A lone tryptophan is the only aromatic residue at the site considered here, on an aminoalkylphosphonic acid N-acetyltransferase from Roseomonas sp. TAS13. It lies in a helix, beside a strand with which an 83-residue minibinder pairs. All structures are computed, and every gain or loss in binding reflects how a structure prediction rates the interface, not a measurement.

Target sequence: MIKRQGQVLGVMAMNQSPMLHRPTPDARITSLVVDEGARGRGIGRRLVDAALDTARGWGCGRLELTTRLGRDDAHAFYRALGFENSSIRFHRVLS

Starting binder sequence: PEEEEEREFERALRALTPILARYLRRNRPDPGGRAEVYPFPIESPGGRKYLFALFRADASSPVDPEFERLLEAALRLLERFRR

In silico complex, binder last:
């Protein structure tokens, strides 16, 4: 891992989140970034596929993606991957 | 103390992603490279599971040394919390 070959064109971070009201935890993709010049090559789908495989291995019942309100093409991309827009989150920085 | 350690770990992991995102926006990749996903599962001190995954376009191309330094610094921060 320390030595790398090739160029990083995308990066994804995900966590497992226990749910009090459900028998299974959720998996949450907290970051998904794909190089703008490399869009349209299935990179996001490849990263989401890895997330799905991992989330299944964790025993998760669903996978969610947190994103900011944005352009329609970003939402269309996520819907093509099988995601549905279900909520908007608010937060306040404490320091 | 375990909750504070868990929060420090999560903050470090969140810091890693913007570093990589800035690097990607500044450095255009080689469009002709082979593409692979490299998953890096990580477990926090409290046992919470994380996945950090990279997509690389050309596994035979050299990696930008500045990107490597940034990634190594971020990973060293995260390793302070490994079990």
């Amino acid at each position: 891992m320390i030595k790398r070959q090739g160029q990083v064109l995308g990066v994804m971070a995900m966590n497992q989140s226990p749910m009090l009201h459900r028998p299974t935890p959720d998996a949450r993709i907290t970051s998904l970034v794909v190089d703008e010049g490399a869009r349209g090559r299935g990179i996001g789908r490849r990263l989401v596929d890895a997330a799905l495989d991992t989330a299944r291995g964790w025993g998760c019942g669903r996978l969610e993606l947190t994103t900011r309100l944005g352009r329609d093409d970003a939402h269309a991309f996520y819907r093509a991957l099988g995601f549905e827009n279900s909520s908007i989150r608010f937060h306040r920085v404490l320091s | 103390p375990e909750e504070e350690e868990e929060r420090e770990f999560e903050r470090a992991l969140r810091a890693l992603t913007p570093i990589l995102a800035r690097y990607l926006r500044r450095n255009r990749p080689d469009p002709g490279g082979r593409a692979e996903v490299y998953p890096f599962p990580i477990e926090s001190p409290g046992g919470r599971k994380y996945l950090f995954a990279l997509f690389r376009a050309d596994a035979s191309s050299p990696v930008d040394p500045e990107f490597e330094r940034l990634l190594e610094a971020a990973l060293r921060l995260l390793e302070r919390f490994r079990r």

The binder's second strand hydrogen-bonds to the target backbone between Gln7 and Gln16. From it, Leu51 reaches the target's tryptophan, Trp58, while the binder's first helix covers target Val8 to Val11, Ser31 and Val33. Each variant alters the incumbent, the best binder so far, which stays in place unless a variant improves on it.

## Positions 58, 61 and 68

Asp58Leu, Ser61Ala and Glu68Arg together are predicted to weaken binding greatly. Binder Asp58, in a loop, and Ser61, in the third strand, only graze target Gln5 and Gly6, while Glu68 in the second helix has no lasting partner. The variant cannot be placed reliably, a result these sparse contacts do not explain.

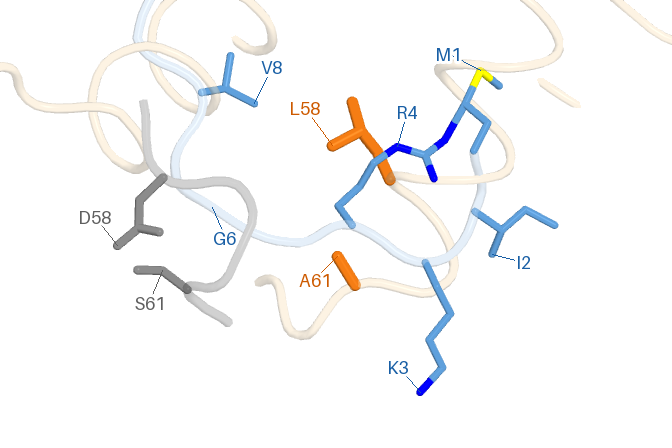
Ser61Ala and Asp58Leu are laid onto the earlier pose near target Lys3, Arg4 and Gly6, with old side chains gray, new ones orange and target residues blue. Dashes in these pictures mark polar contacts in a single prediction; a bond that most other predictions lack is treated as absent in the text.

## Positions 51, 52 and 59

With Leu51Glu, Phe52Gln and Ala59Phe, predicted binding is reduced and the pose becomes uncertain. Binder Leu51 normally sits among target Met12, Met14, Thr54 and Trp58, and Phe52 covers target Val11; loop residue Ala59 is peripheral. Putting a charge and an amide against these largely nonpolar surfaces is a plausible cause.

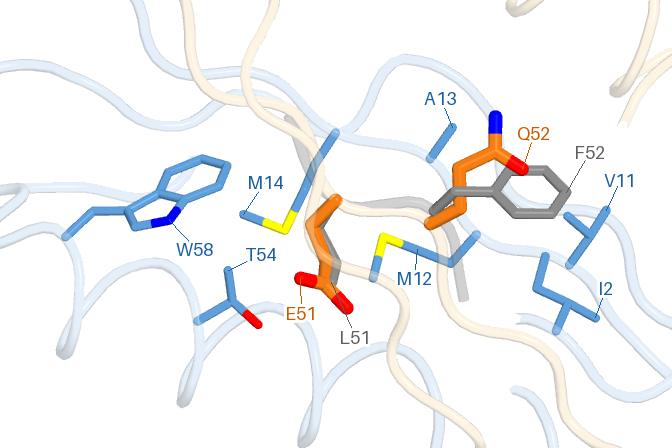
Leu51Glu and Phe52Gln are shown with target Val11, Met12, Met14, Thr54 and Trp58.

## Positions 50 and 51

Tyr50Gln with Leu51His comes out behind in the prediction. The incumbent's Tyr50 rests on target Asn15, but the variant has no dependable pose. Histidine, though uncharged in its usual state, may be too polar for the methionine-lined patch that Leu51 occupies.

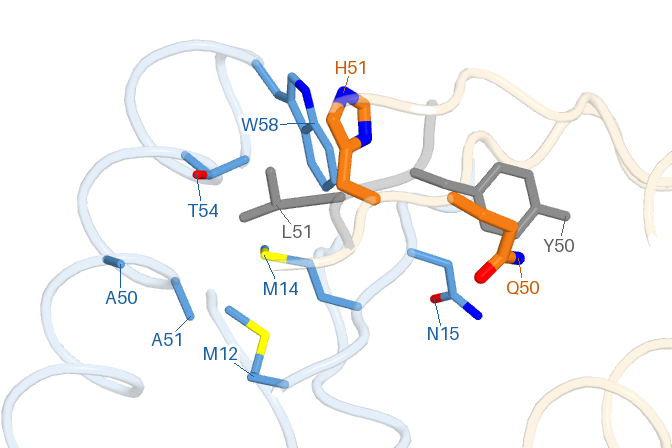
Leu51His and Tyr50Gln appear with target Met12, Met14, Asn15 and Trp58.

## Positions 31 and 61

Pro31Gly and Ser61Asp leave predicted binding essentially unchanged. The binder's loop gives up a faint touch on target Arg41, and Asp61 brushes target Gly6 as the serine did. Both positions appear marginal in this pose.

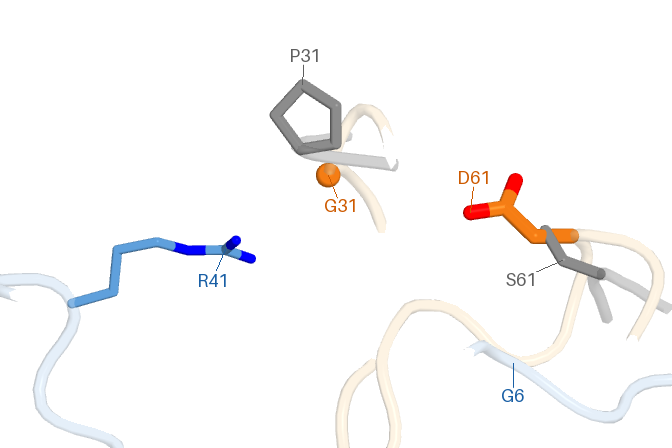
Ser61Asp and Pro31Gly are drawn with target Gly6 and Arg41.

## Positions 71 and 72

Leu71Asp and Glu72Ile are expected to make little difference. Neither position in the binder's second helix holds a steady target contact before or after, although binder Pro31 now leans on target Arg41.

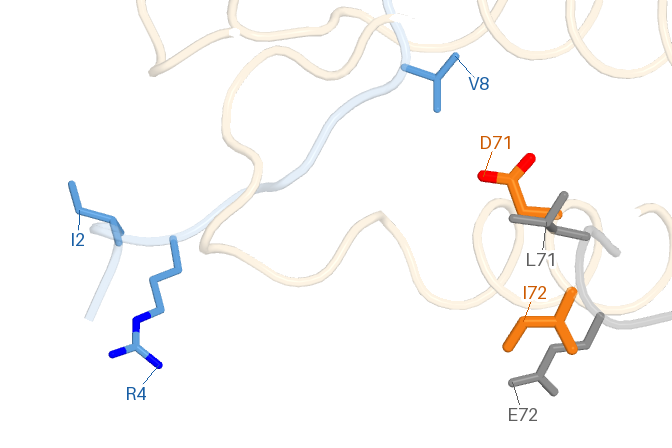
Leu71Asp and Glu72Ile are shown with target Ile2, Arg4 and Val8.

## Position 58

Asp58Pro comes out level in the prediction. The proline skims target Gly6 much as the aspartate did, so the loop seems not to need the acid. New contacts elsewhere, including binder Leu75 against target Ile2, bring no evident benefit.

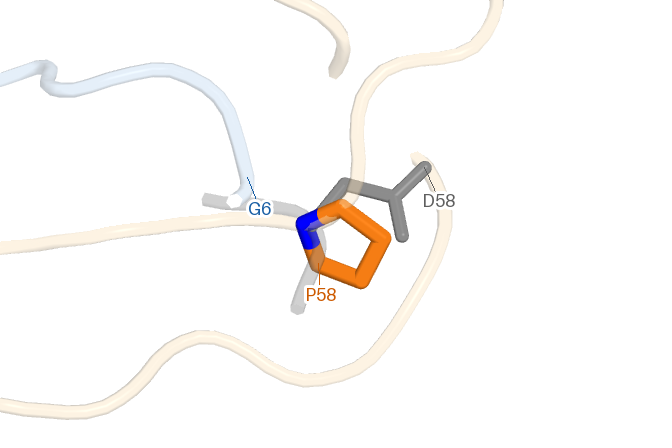
Asp58Pro is drawn with target Gly6.

## Positions 50, 51 and 54

The variant carrying Tyr50Leu, Leu51Val and Leu54Arg is predicted to bind worse, and no trustworthy pose emerges. Valine is nonpolar but may be too short to fill the space by target Trp58. Arginine also brings a charge to where binder Leu54 meets target Val8 and Val11, so the cause remains ambiguous.

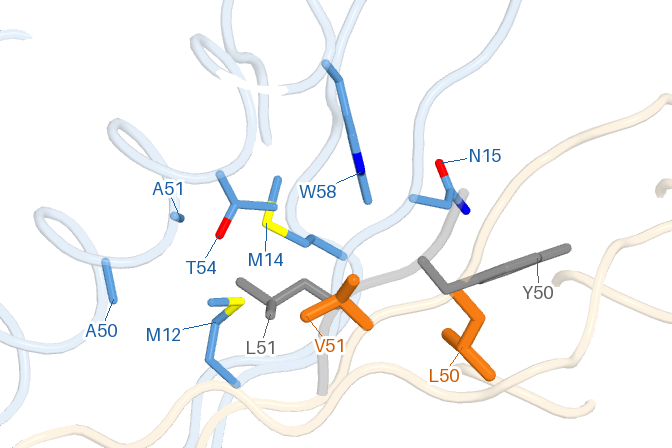
Leu51Val and Tyr50Leu appear with target Met12, Met14, Asn15 and Trp58.

## Positions 24, 49 and 61

Leu24Ile, Lys49Pro and Ser61Ala are together predicted to strengthen binding, and all three pass into the incumbent. In the first helix, Ile24 keeps the leucine's contacts with target Val8, Leu9 and Gly10 and adds Asp35. Binder Pro49 retains the lysine's packing on target Gln16 and Trp58 and its backbone bond to Gln16, presumably through the carbonyl, since proline has no amide hydrogen. Ala61 only brushes target Gln7. The gain cannot be assigned to any one change.

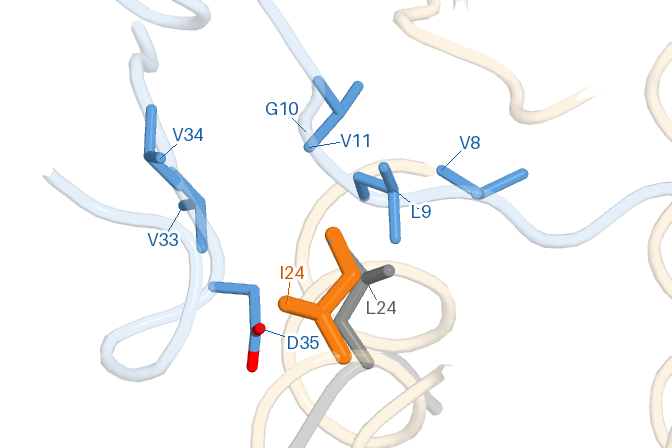
Leu24Ile is shown with target Val8 to Val11 and Val33 to Asp35.

## Position 57

Ala57Thr is expected to help greatly, and this variant becomes the incumbent. At the end of the binder's second strand, the alanine bonds to the backbone of target Gln7 and touches Leu9. Threonine keeps both contacts, packs against Gln7 and adds a backbone bond to target Gly6. Binder Ile24 also spreads onto target Val11, Val33 and Val34, while Pro29 and Asp30 lose contacts. Beta-branched residues favor strand geometry, so threonine may steady the pairing and help seat the helix.

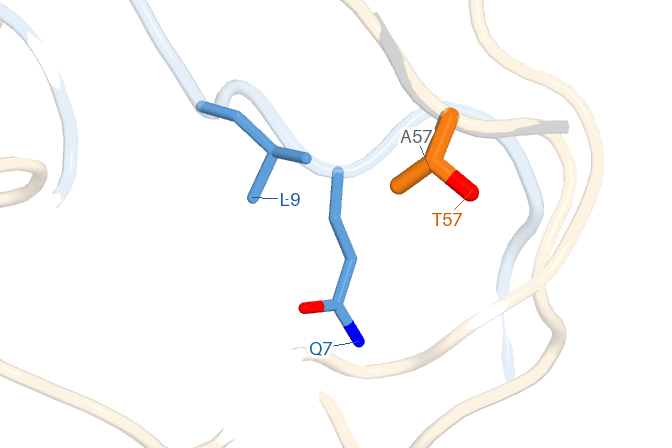
Ala57Thr is drawn with target Gln7 and Leu9.

## Positions 52 and 54

Phe52Ile with Leu54Val sharply reduces predicted binding. Binder Phe52 covers target Val11 and Ala13, which isoleucine scarcely reaches, and Val54 meets target Val8 in place of Val11. The first helix also loses contacts with target Val33 and Val34. Beta-branching is apparently not enough here, where smaller side chains probably leave Val11 poorly covered.

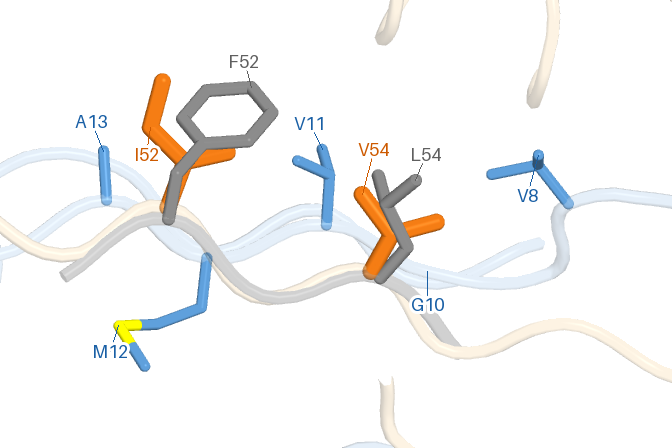
Leu54Val and Phe52Ile appear with target Val8, Val11 and Ala13.

## Positions 39 and 62

Pro39Glu and Pro62Glu come out ahead in the prediction, and both are carried forward. Binder Glu39, in the first strand, gains only a light touch on target Ala50 and Thr54. Glu62, in the third, keeps target Met1 but loses Lys3, and nearby Ala59 gains a backbone bond to target Gly6. Neither glutamate forms a salt bridge with the target, so the benefit may come from relieving strands of proline.

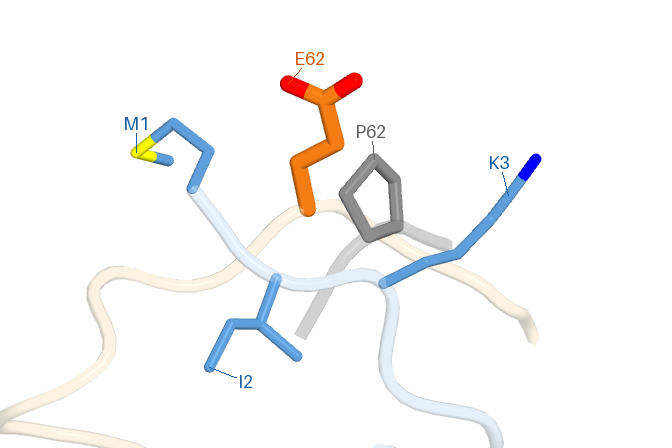
Pro62Glu is shown with target Met1, Ile2 and Lys3.

## Position 33

Gly33Leu is predicted to weaken binding. This loop residue keeps its backbone hydrogen bond to target Arg41, but the first helix loses its bond from Tyr23 to target Gln7 and contacts with target Val33 and Val34. Glycine may permit a loop shape that holds the helix in place.

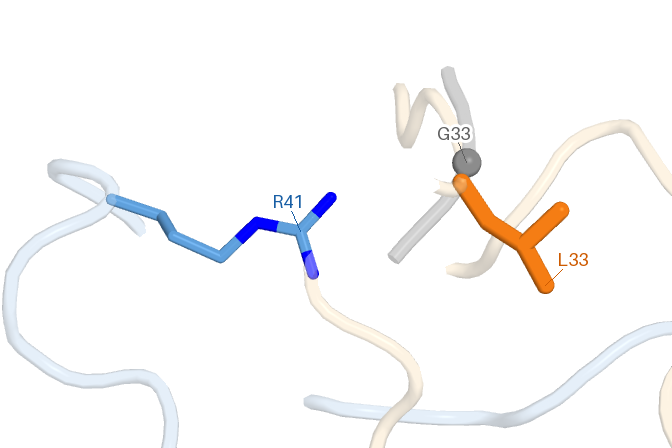
Gly33Leu is drawn with target Arg41.

## Positions 29, 33 and 57

Combining Pro29Ala, Gly33Leu and Thr57Ala is expected to hurt badly. Binder Ala29 gains a contact with target Leu9, and positions 33 and 57 keep theirs, yet Ile24 leaves target Val33 and Val34. The loss fits the earlier single changes, which favor Gly33 and Thr57.

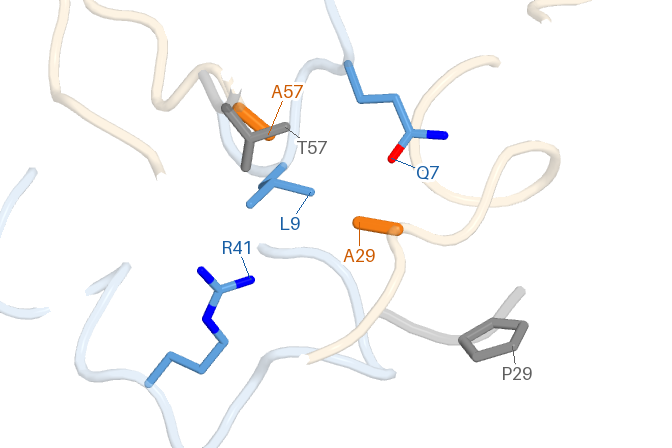
Thr57Ala and Pro29Ala appear with target Gln7, Leu9 and Arg41.

## Positions 55, 57 and 60

Phe55Tyr, Thr57Ala and Ser60Gly fall far behind in the prediction. Binder Phe55 lies among target Leu9, Gly10, Arg41, Ile43 and Arg46; tyrosine keeps the backbone bonds but trades Arg41 for Leu47. Gly60 loses the serine's contact with target Lys3. Because removing Thr57 could itself account for the drop, the tyrosine cannot be judged separately.

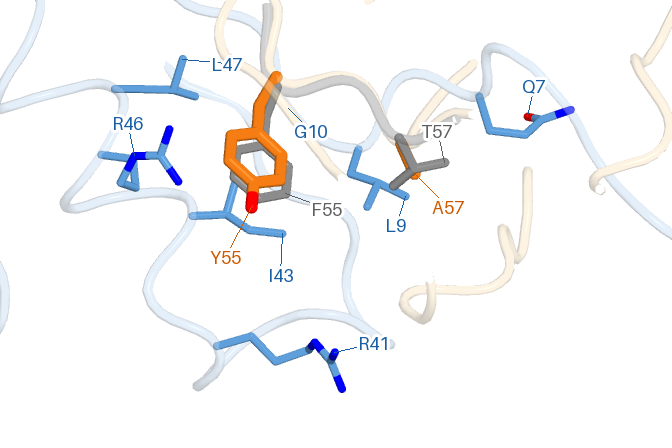
Phe55Tyr and Thr57Ala are shown with target Gln7, Leu9, Arg41, Ile43, Arg46 and Leu47.

## Position 21

After Ala21Glu, predicted binding is about the same. The glutamate, in the first helix, still packs on target Val33 and adds a hydrogen bond to target Ser31, but binder Thr17 loses its contact with that serine. The two effects may cancel.

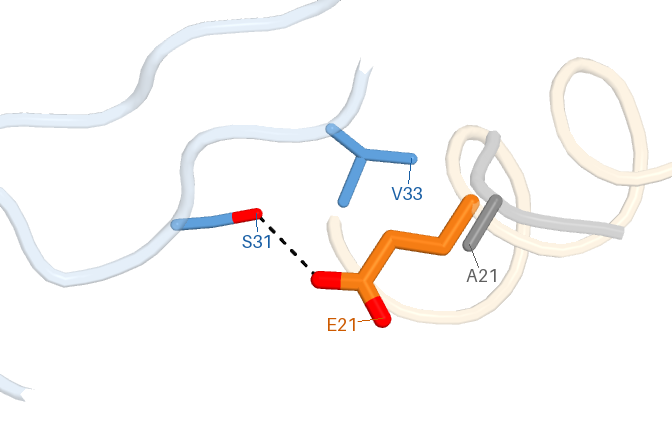
Ala21Glu is drawn with target Ser31 and Val33.

## Positions 24, 33 and 72

Ile24Trp, Gly33Trp and Glu72Trp give a variant predicted to bind much worse, with no credible placement. Binder Ile24 fits closely against two target strands, where an indole probably lacks room. The changes also remove the loop glycine and Glu72's salt bridge to target Arg4, either of which may contribute.

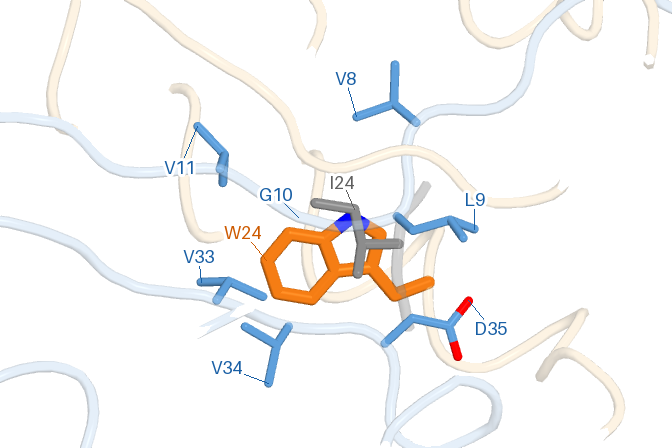
Ile24Trp is laid onto the earlier pose, with target Val8 to Val11 and Val33 to Asp35.

## Position 63

Val63Trp alone is predicted to weaken binding severely. The valine pairs the binder's third strand with the backbone of target Ile2, whereas tryptophan loses that bond and lies against target Arg4. The bulky ring seems to disturb the pairing, and more distant contacts, such as binder Ile24 with target Val34, also disappear.

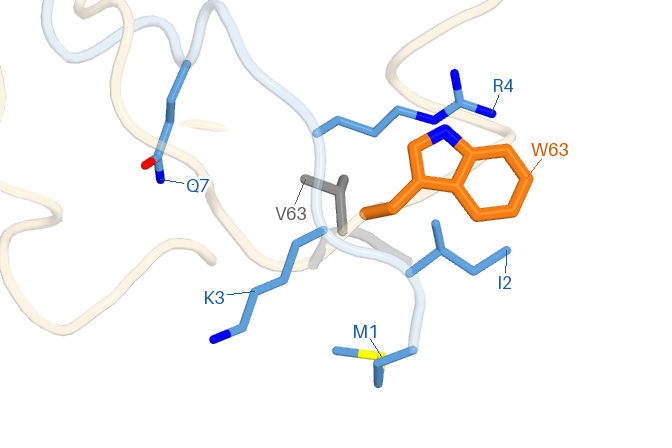
Val63Trp is shown with target Met1 to Arg4 and Gln7.

## Positions 17 and 57

With Thr17Val and Thr57Ala, predicted binding is much reduced. Binder Val17 still touches target Ser31, and Ala57 keeps the contacts with target Gln7 and Leu9, but Tyr23 detaches from target Gln7 and Val8. Every reversion of Thr57 loses that Tyr23 hydrogen bond, suggesting that the threonine acts partly by positioning the first helix.

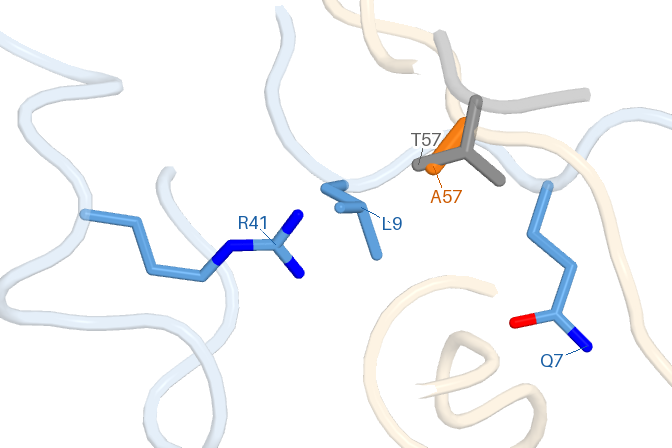
Thr57Ala is drawn with target Gln7, Leu9 and Arg41.

## Positions 20, 30 and 55

Leu20Ser, Asp30Pro and Phe55Tyr are expected to hurt considerably, and the pose is left in doubt. Serine is a poor substitute for binder Leu20 against target Val11, proline cannot make Asp30's salt bridge to target Arg41, and tyrosine adds a hydroxyl near target Ile43. Any of these could contribute.

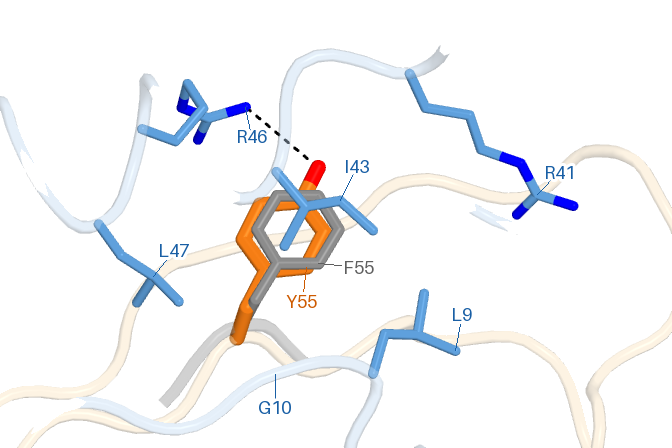
Phe55Tyr appears with target Leu9, Gly10, Arg41, Ile43, Arg46 and Leu47.

## What the target asks of a binder

The best design carries Leu24Ile, Pro39Glu, Lys49Pro, Ala57Thr, Ser61Ala and Pro62Glu. It has a confidently modelled interface and is predicted to bind far better than the starting design.

Best binder sequence: PEEEEEREFERALRALTPILARYIRRNRPDPGGRAEVYEFPIESPGGRPYLFALFRTDASAEVDPEFERLLEAALRLLERFRR

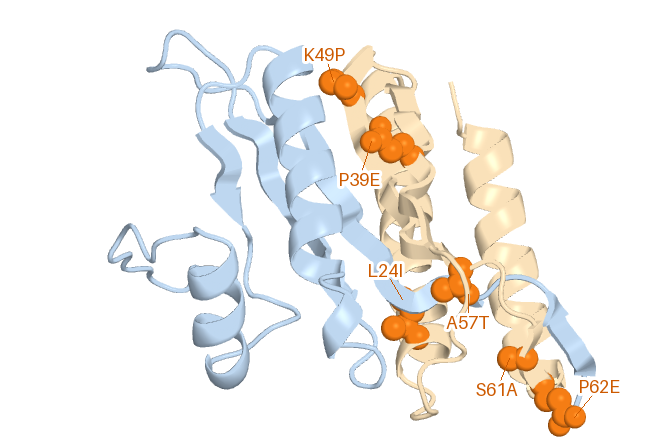
The whole complex shows the target in pale blue and the binder in pale orange, with side chains that differ from the start as orange spheres.

The predictions favor backbone pairing along two stretches: the binder's second strand with target Gln7 to Gln16, and its third with target Ile2 and Arg4. Threonine at binder position 57 has the clearest individual support, followed by compact valine at 63 and glycine at 33.

Around that framework they favor nonpolar side chains of matching size, although this evidence comes from combined changes. Binder Leu51 fills the patch by target Trp58, Phe55 lies against target Leu9 and Ile43, and Leu20, Ile24, Phe52 and Leu54 cover the strand from target Val8 to Ala13. Acids sit at the rim, with binder Asp30 facing target Arg41 and Glu68 and Glu72 facing target Arg4.

The changes to avoid, on these predictions, are polar or smaller residues in the nonpolar core, bulk at binder positions 33 and 63 and probably 24, and a return to alanine at 57.